Designing a minibinder for a bacterial ArsR-type protein

The target is a bacterial protein with an ArsR-type helix-turn-helix domain, a fold common in DNA-binding regulators. Its binding site spans helices, strands and loops, mixing hydrophobic side chains with lysines and arginines.

The target sequence: MLCELHADMCKIFSHPVRLRILGALRDGEECVKEIARKLGVGFGTVSPHLLMMKRRGVLLSRKDANRIYYRLAAPRMLEAFDLIRDILSERIRKQAQIVGGTRS

The starting 86-residue minibinder: MLEKILESGDPKEEFEEVFDEAEEKFDLADEFMEIMESFYDKNGLDPFEPHHQKYFYSLLMNFLKSALKNEIDEEEFREALKEAAQ

Co-folded model of the target and the binder:
């Protein structure tokens, strides 16, 4: 049970647009128009990802007047995302050192 | 024109251009999220299925083009969109 739920959660993070949405929501909630602007993409690109993330409980929404604001249901998931990003950055840095420093 | 789009281009890209024009007139992104969610739920659509994505984009693109061409007002637009989502 928990392993299946965990795997389902990880599938949500398996797309660059969804990772960028997480980043756009790091500092609080945002409406669709602002999320699309921050990502530099159109409504058609961002909207299915927001729907999926909401259906899976990664995002919550609230309506205020004519605006719908999305937020992370569990902001601590950014800590996990940041750790993965840090690992990738370290790998890239090591590859650059191998190419630039050790071949001479 | 539709046949050319299907043969030569991505309907999503054409949708984005039409949507941007409609958004300036109607300020619709938030309402479209609500309508999209309802439409997907009612019709059993999966946001990750490419055929479902094409279906949704084509339907909305045709609707948006018709609305912009006929210059309907905001209330008519929203009413027609709700009917199309049923």
């Amino acid at each position: 049970m928990l392993c299946e739920l965990h795997a389902d959660m990880c599938k949500i993070f398996s797309h660059p647009v969804r990772l960028r949405i997480l980043g756009a929501l790091r500092d609080g909630e945002e409406c669709v128009k602002e999320i699309a602007r921050k990502l530099g993409v159109g409504f058609g690109t961002v909207s299915p990802h927001l729907l999926m993330m909401k259906r899976r409980g990664v995002l919550l929404s609230r309506k205020d007047a004519n605006r719908i604001y999305y937020r992370l249901a569990a902001p601590r998931m950014l800590e996990a995302f940041d750790l993965i990003r840090d690992i990738l950055s370290e790998r890239i840095r090591k590859q650059a050192q191998i190419v630039g420093g050790t071949r001479s | 024109m539709l046949e050319k789009i299907l043969e030569s281009g991505d309907p999503k890209e054409e949708f984005e251009e039409v949507f941007d024009e409609a958004e300036e007139k109607f300020d619709l992104a938030d309402e479209f999220m609500e309508i999209m969610e309802s439409f997907y739920d009612k019709n059993g659509l999966d946001p990750f299925e490419p055929h479902h994505q094409k279906y949704f984009y084509s339907l909305l693109m045709n609707f948006l083009k018709s609305a912009l061409k006929n210059e309907i007002d905001e209330e008519e637009f929203r009413e027609a969109l709700k009917e199309a989502a049923q």

Every structure and outcome here is computed, not measured. Each variant is made from the best design so far, the template, and compared with it. Mutations always refer to the binder, and target residues are identified as such.

What happens with D27N, M33I and E34M? Binding is predicted to diminish sharply. In the template, D27 and E34 form salt bridges with target R67 and K63, while M33 lies against target V32, F43 and S47. The variant has no reliable placement, perhaps because it removes two favorable charges and shortens a central side chain.

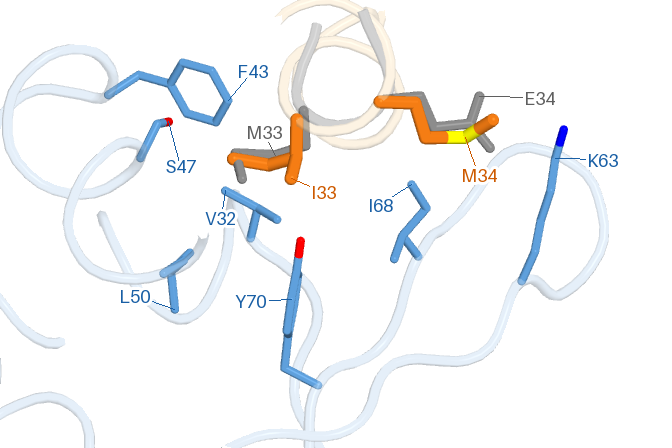
M33I and E34M near target V32, F43, S47 and K63, with old side chains gray, new ones orange and target residues blue. In every panel, a dashed line is a polar contact in that particular model; the description keeps to bonds found in a majority of the models.

How do A29S, F32M and M36Q fare? Predicted binding is about the same. The binder's S29 and M32 still touch target F43. Its Q36 trades contact with target P48 for a hydrogen bond to target S47, so some polarity seems acceptable here.

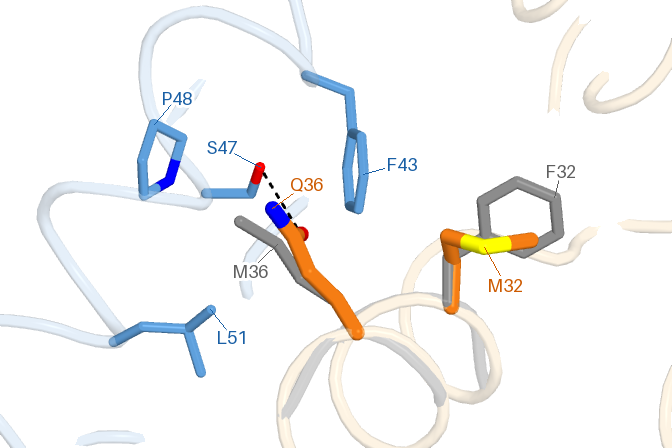
M36Q and F32M with target F43, S47, P48 and L51.

What about D27N, E37D and F48L? They leave predicted binding essentially level. Position 27 loses its salt bridge, but the shorter D37 still pairs with target K54. In a binder loop, L48 keeps contact with target M52 and exchanges target R18 for P48 and H49.

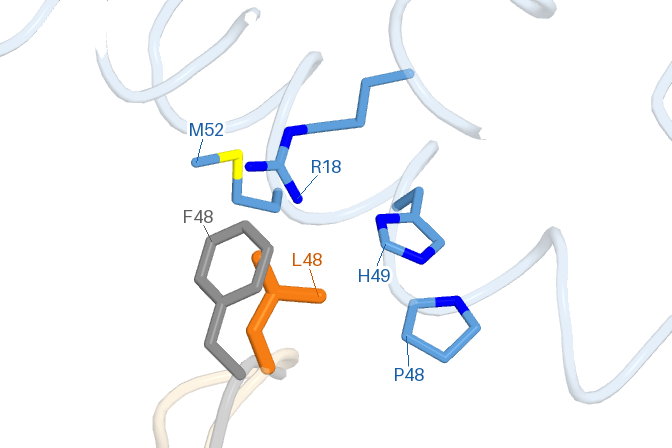
F48L beside target R18, P48, H49 and M52.

And K12E, D41T and F48Y? Little change in binding is predicted. Position 12 loses its hydrogen bond to target T45, and the salt bridge from position 41 to target R55 becomes a hydrogen bond. The new tyrosine's hydrogen bond to target R56 may compensate.

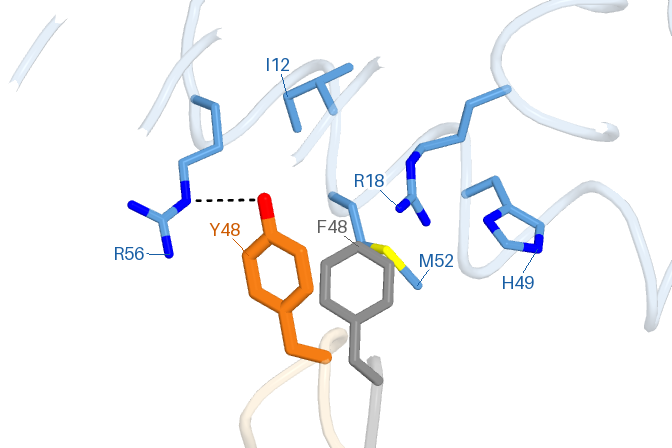
F48Y near target R18, M52 and R56.

What comes of E16N, D30E and E34Y? These are predicted to diminish binding, and the variant's position is uncertain. The template's E16 hydrogen-bonds to the backbone of target F43, G44 and T45. Its D30 engages target R67 and the backbone of target I68, and its E34 pairs with target K63. Any of these could be disturbed.

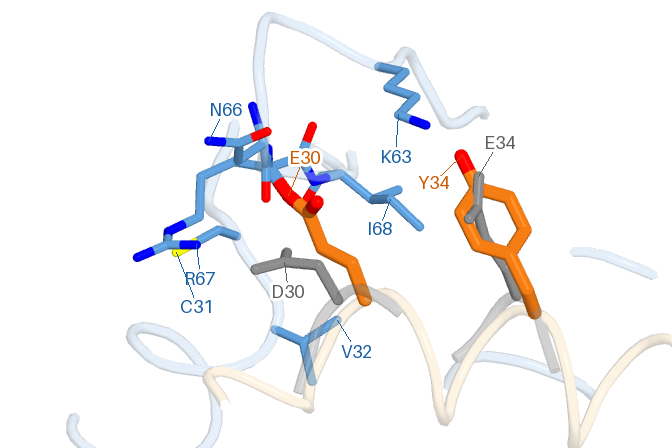
D30E and E34Y near target K63, R67 and I68.

How about F32M, E34K and F48E? This trio is predicted to boost binding and becomes the template. In the binder, M32 retains the contact with target F43, while E48 stays against target M52 and gains a salt bridge to target R56. An acid plausibly suits this arginine-rich edge. However, K34 replaces a salt bridge to target K63 with a like-charge encounter, so not every mutation necessarily helps.

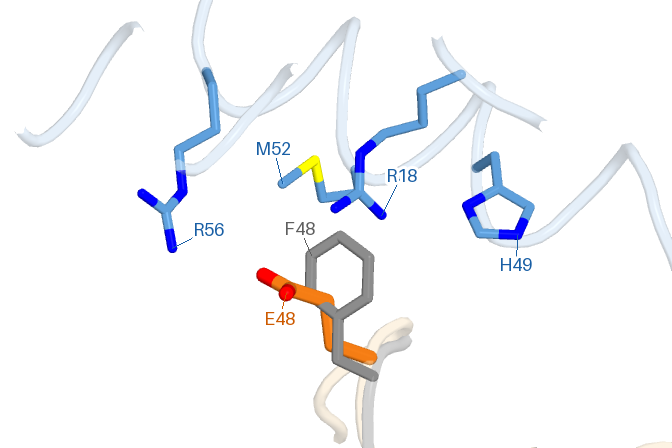
F48E with target R18, H49, M52 and R56.

What do M33H, K34L and E37L do? They diminish predicted binding. The histidine reaches more of the target than methionine does, hydrogen-bonding to its S47 and Y70, and L34 removes the like-charge pairing. But L37 cannot form the salt bridge to target K54. That loss, or the cost of burying a polar ring, may outweigh the added contacts.

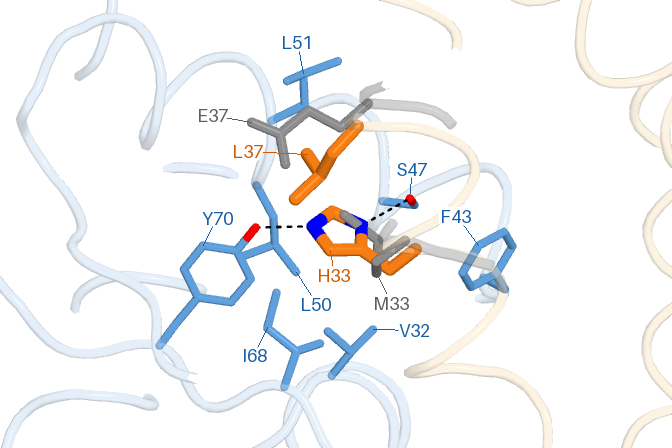
M33H and E37L among target F43, S47, L51 and Y70.

What follows from K12L, E16N and D30G? Predicted binding hardly moves. The binder's L12 leaves target T45 for G44, while its N16 hydrogen-bonds to target T45 and the backbone of target G44. Glycine at 30 gives up the bonds to target R67 and I68, possibly offsetting a gain elsewhere.

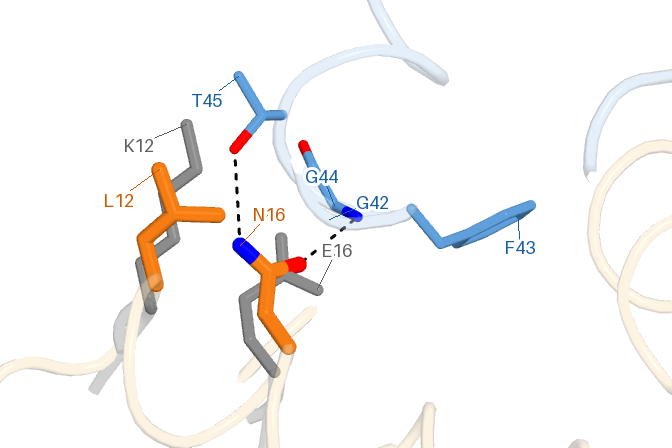
E16N and K12L beside target G42, F43, G44 and T45.

How does the design respond to D10L, Y40F and R78K? Predicted binding drops steeply. Phenylalanine touches target L51 just as tyrosine does, and positions 10 and 78 have no lasting target contact before or after. The contacts do not explain this result.

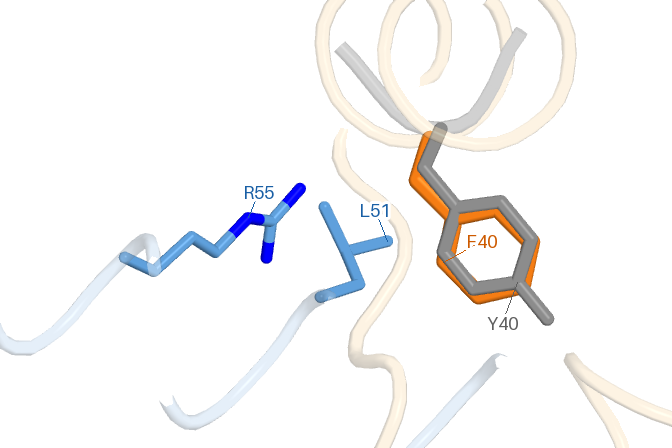
Y40F with target L51 and R55.

What about A29G, K34E and L45R? They are predicted to diminish binding greatly, even though E34 restores the salt bridge to target K63. The backbone at position 45 still bonds to target R55, but G29 only grazes target F43. Glycine may also loosen its helix, and the new arginine adds positive charge near an already positive surface.

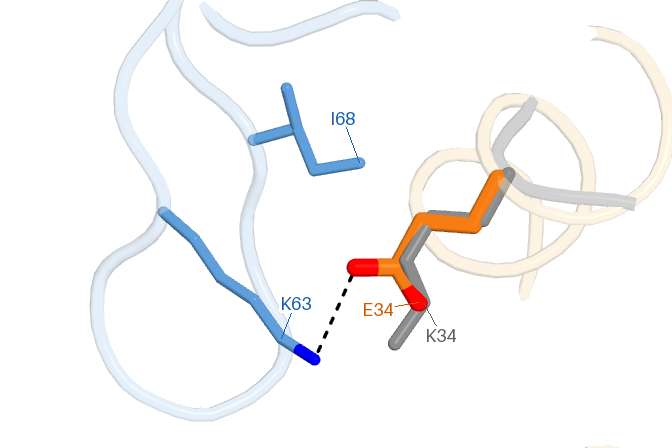
K34E beside target K63 and I68.

What is the effect of E23K, Y40H and E48R? A large loss of binding is predicted, with no dependable arrangement of the complex. Two acids that pair with target K33 and R56 become bases, which probably invites repulsion. The ring beside target L51 also becomes more polar.

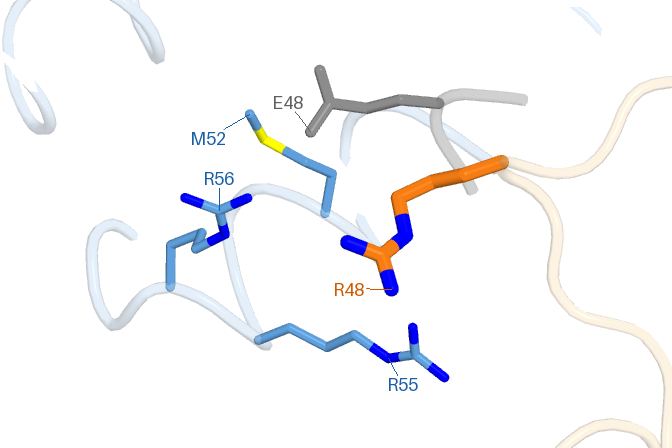
E48R near target M52, R55 and R56, with the variant overlaid on the template's pose.

Where do E16F, D46G and Y57S lead? To much weaker predicted binding. Phenylalanine touches target F43 and G44 but cannot make the glutamate's hydrogen bonds, and S57 loses the tyrosine's bond to the backbone of target G44. Position 46 stays marginal. This stretch of target backbone appears to need polar partners.

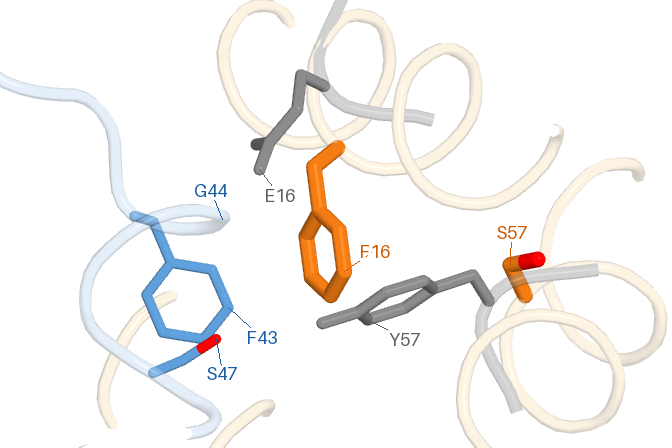
E16F and Y57S near target F43, G44 and S47, with the old binder overlaid on the new pose.

How do A29G, E37I and D41P perform? They are predicted to diminish binding severely, and the binder cannot be placed with confidence. The acids that pair with target K54 and R55 are both gone. Glycine and proline may also destabilize the helix that carries much of the interface.

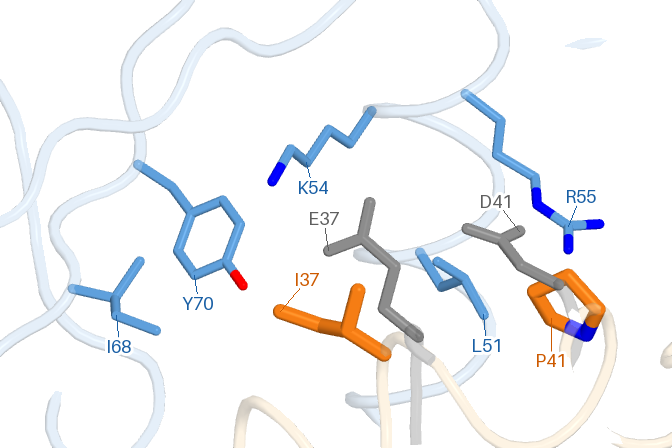
E37I and D41P near target L51, K54 and R55, with the variant superimposed on the template's pose.

And E23F, D30T and M33R? Predicted binding falls far, leaving no trustworthy pose. The acids facing target K33 and R67 disappear, and arginine replaces the methionine against target V32 and F43, a hydrophobic spot that probably suits a charge poorly.

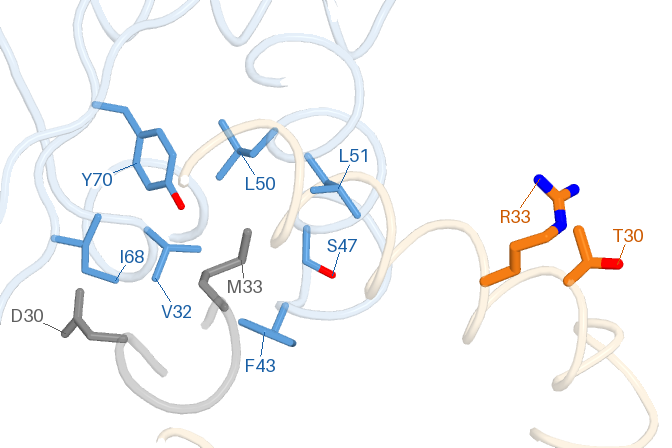
M33R and D30T near target V32, F43 and I68, with the variant placed in the template's pose.

What happens with P11I, K12L and E16N? The set is predicted to boost binding and becomes the new template. As before, L12 meets target G44, and N16 takes over hydrogen bonding to target G44 and T45. Position 11 makes no persistent target contact. The difference from the earlier variant with this pair could come from keeping D30, from P11I, or from both.

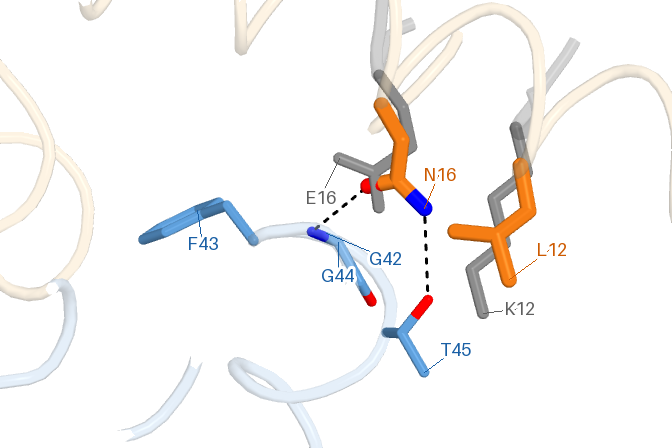
E16N and K12L alongside target G42, F43, G44 and T45.

What do L12Y, K34A and M36N bring? A steep decline in predicted binding. Tyrosine still touches target G44, but A34 only brushes target I68, and N36 loses methionine's close fit to target S47 and P48. The binder's L45 also loses its backbone bond to target R55. Since glutamine is tolerated at 36, asparagine may be too short.

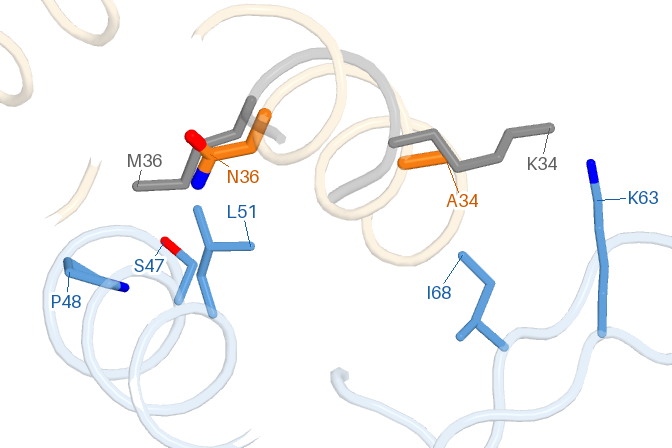
M36N and K34A near target S47, P48, K63 and I68.

How about A29D, E37A and E48D? They are predicted to diminish binding substantially, and no convincing complex emerges. Position 29 gains a charge where alanine meets target F43, and position 37 loses the acid that pairs with target K54. The shorter D48 might also struggle to reach target R56.

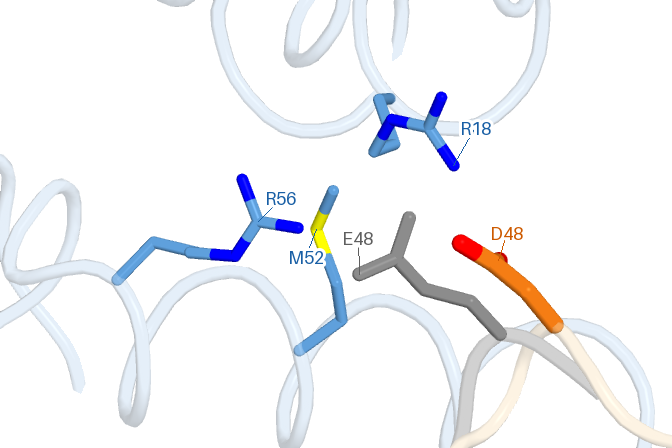
E48D near target R18, M52 and R56, with the variant overlaid on the template's pose.

What comes of E17R, Y40F and N62P? Together they are predicted to boost binding and are kept. The binder's F40 stays against target L51, while positions 17 and 62 remain without steady target contacts. Elsewhere, its E37 sits closer against target K54 and its E48 adds a salt bridge to target R18. The effect may be indirect, and Y40F also appears in a much poorer variant, so no single mutation can be credited.

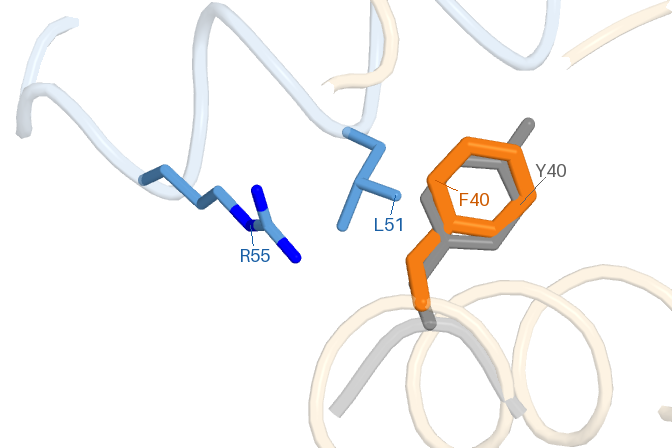
Y40F next to target L51 and R55.

This is the best design overall, carrying P11I, K12L, E16N, E17R, F32M, E34K, Y40F, F48E and N62P. It is predicted to bind far better than the start, with a confidently modelled interface.

The final sequence: MLEKILESGDILEEFNRVFDEAEEKFDLADEMMKIMESFFDKNGLDPEEPHHQKYFYSLLMPFLKSALKNEIDEEEFREALKEAAQ

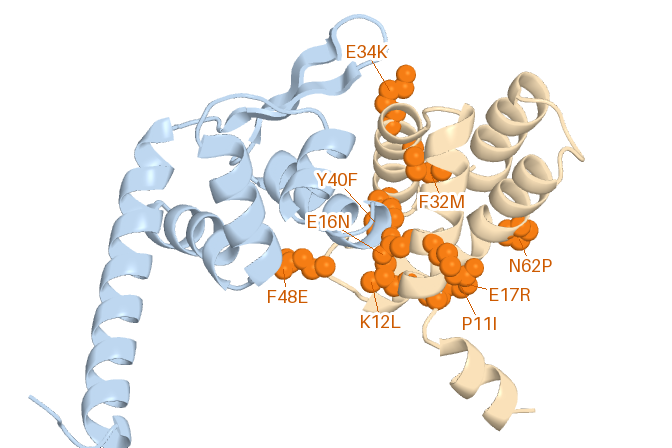
The final complex, with the target pale blue, the binder pale orange and side chains that differ from the start as orange spheres.

What does this target want? Because the mutations come in groups, the lessons are inferences. The predictions favor a hydrophobic center, with binder F19, A29, M32 and M33 around target F43, M36 against target S47 and P48, and F40 and P47 against target L51. Along the target backbone near G44, they favor hydrogen-bonding side chains such as binder N16 and Y57.

Around that center, the predictions favor acids at binder positions 23, 27, 30, 37, 41 and 48, facing the target's lysines and arginines. Those at 27, 30 and 41 can each be lost with little net change, and the best design does without one at 34. Every variant that removes the acid at 23 or 37 fares worse, as does every one that replaces M33. The predictions also argue against glycine or a charge at 29, a purely hydrophobic side chain at 16, and a positive charge at 48.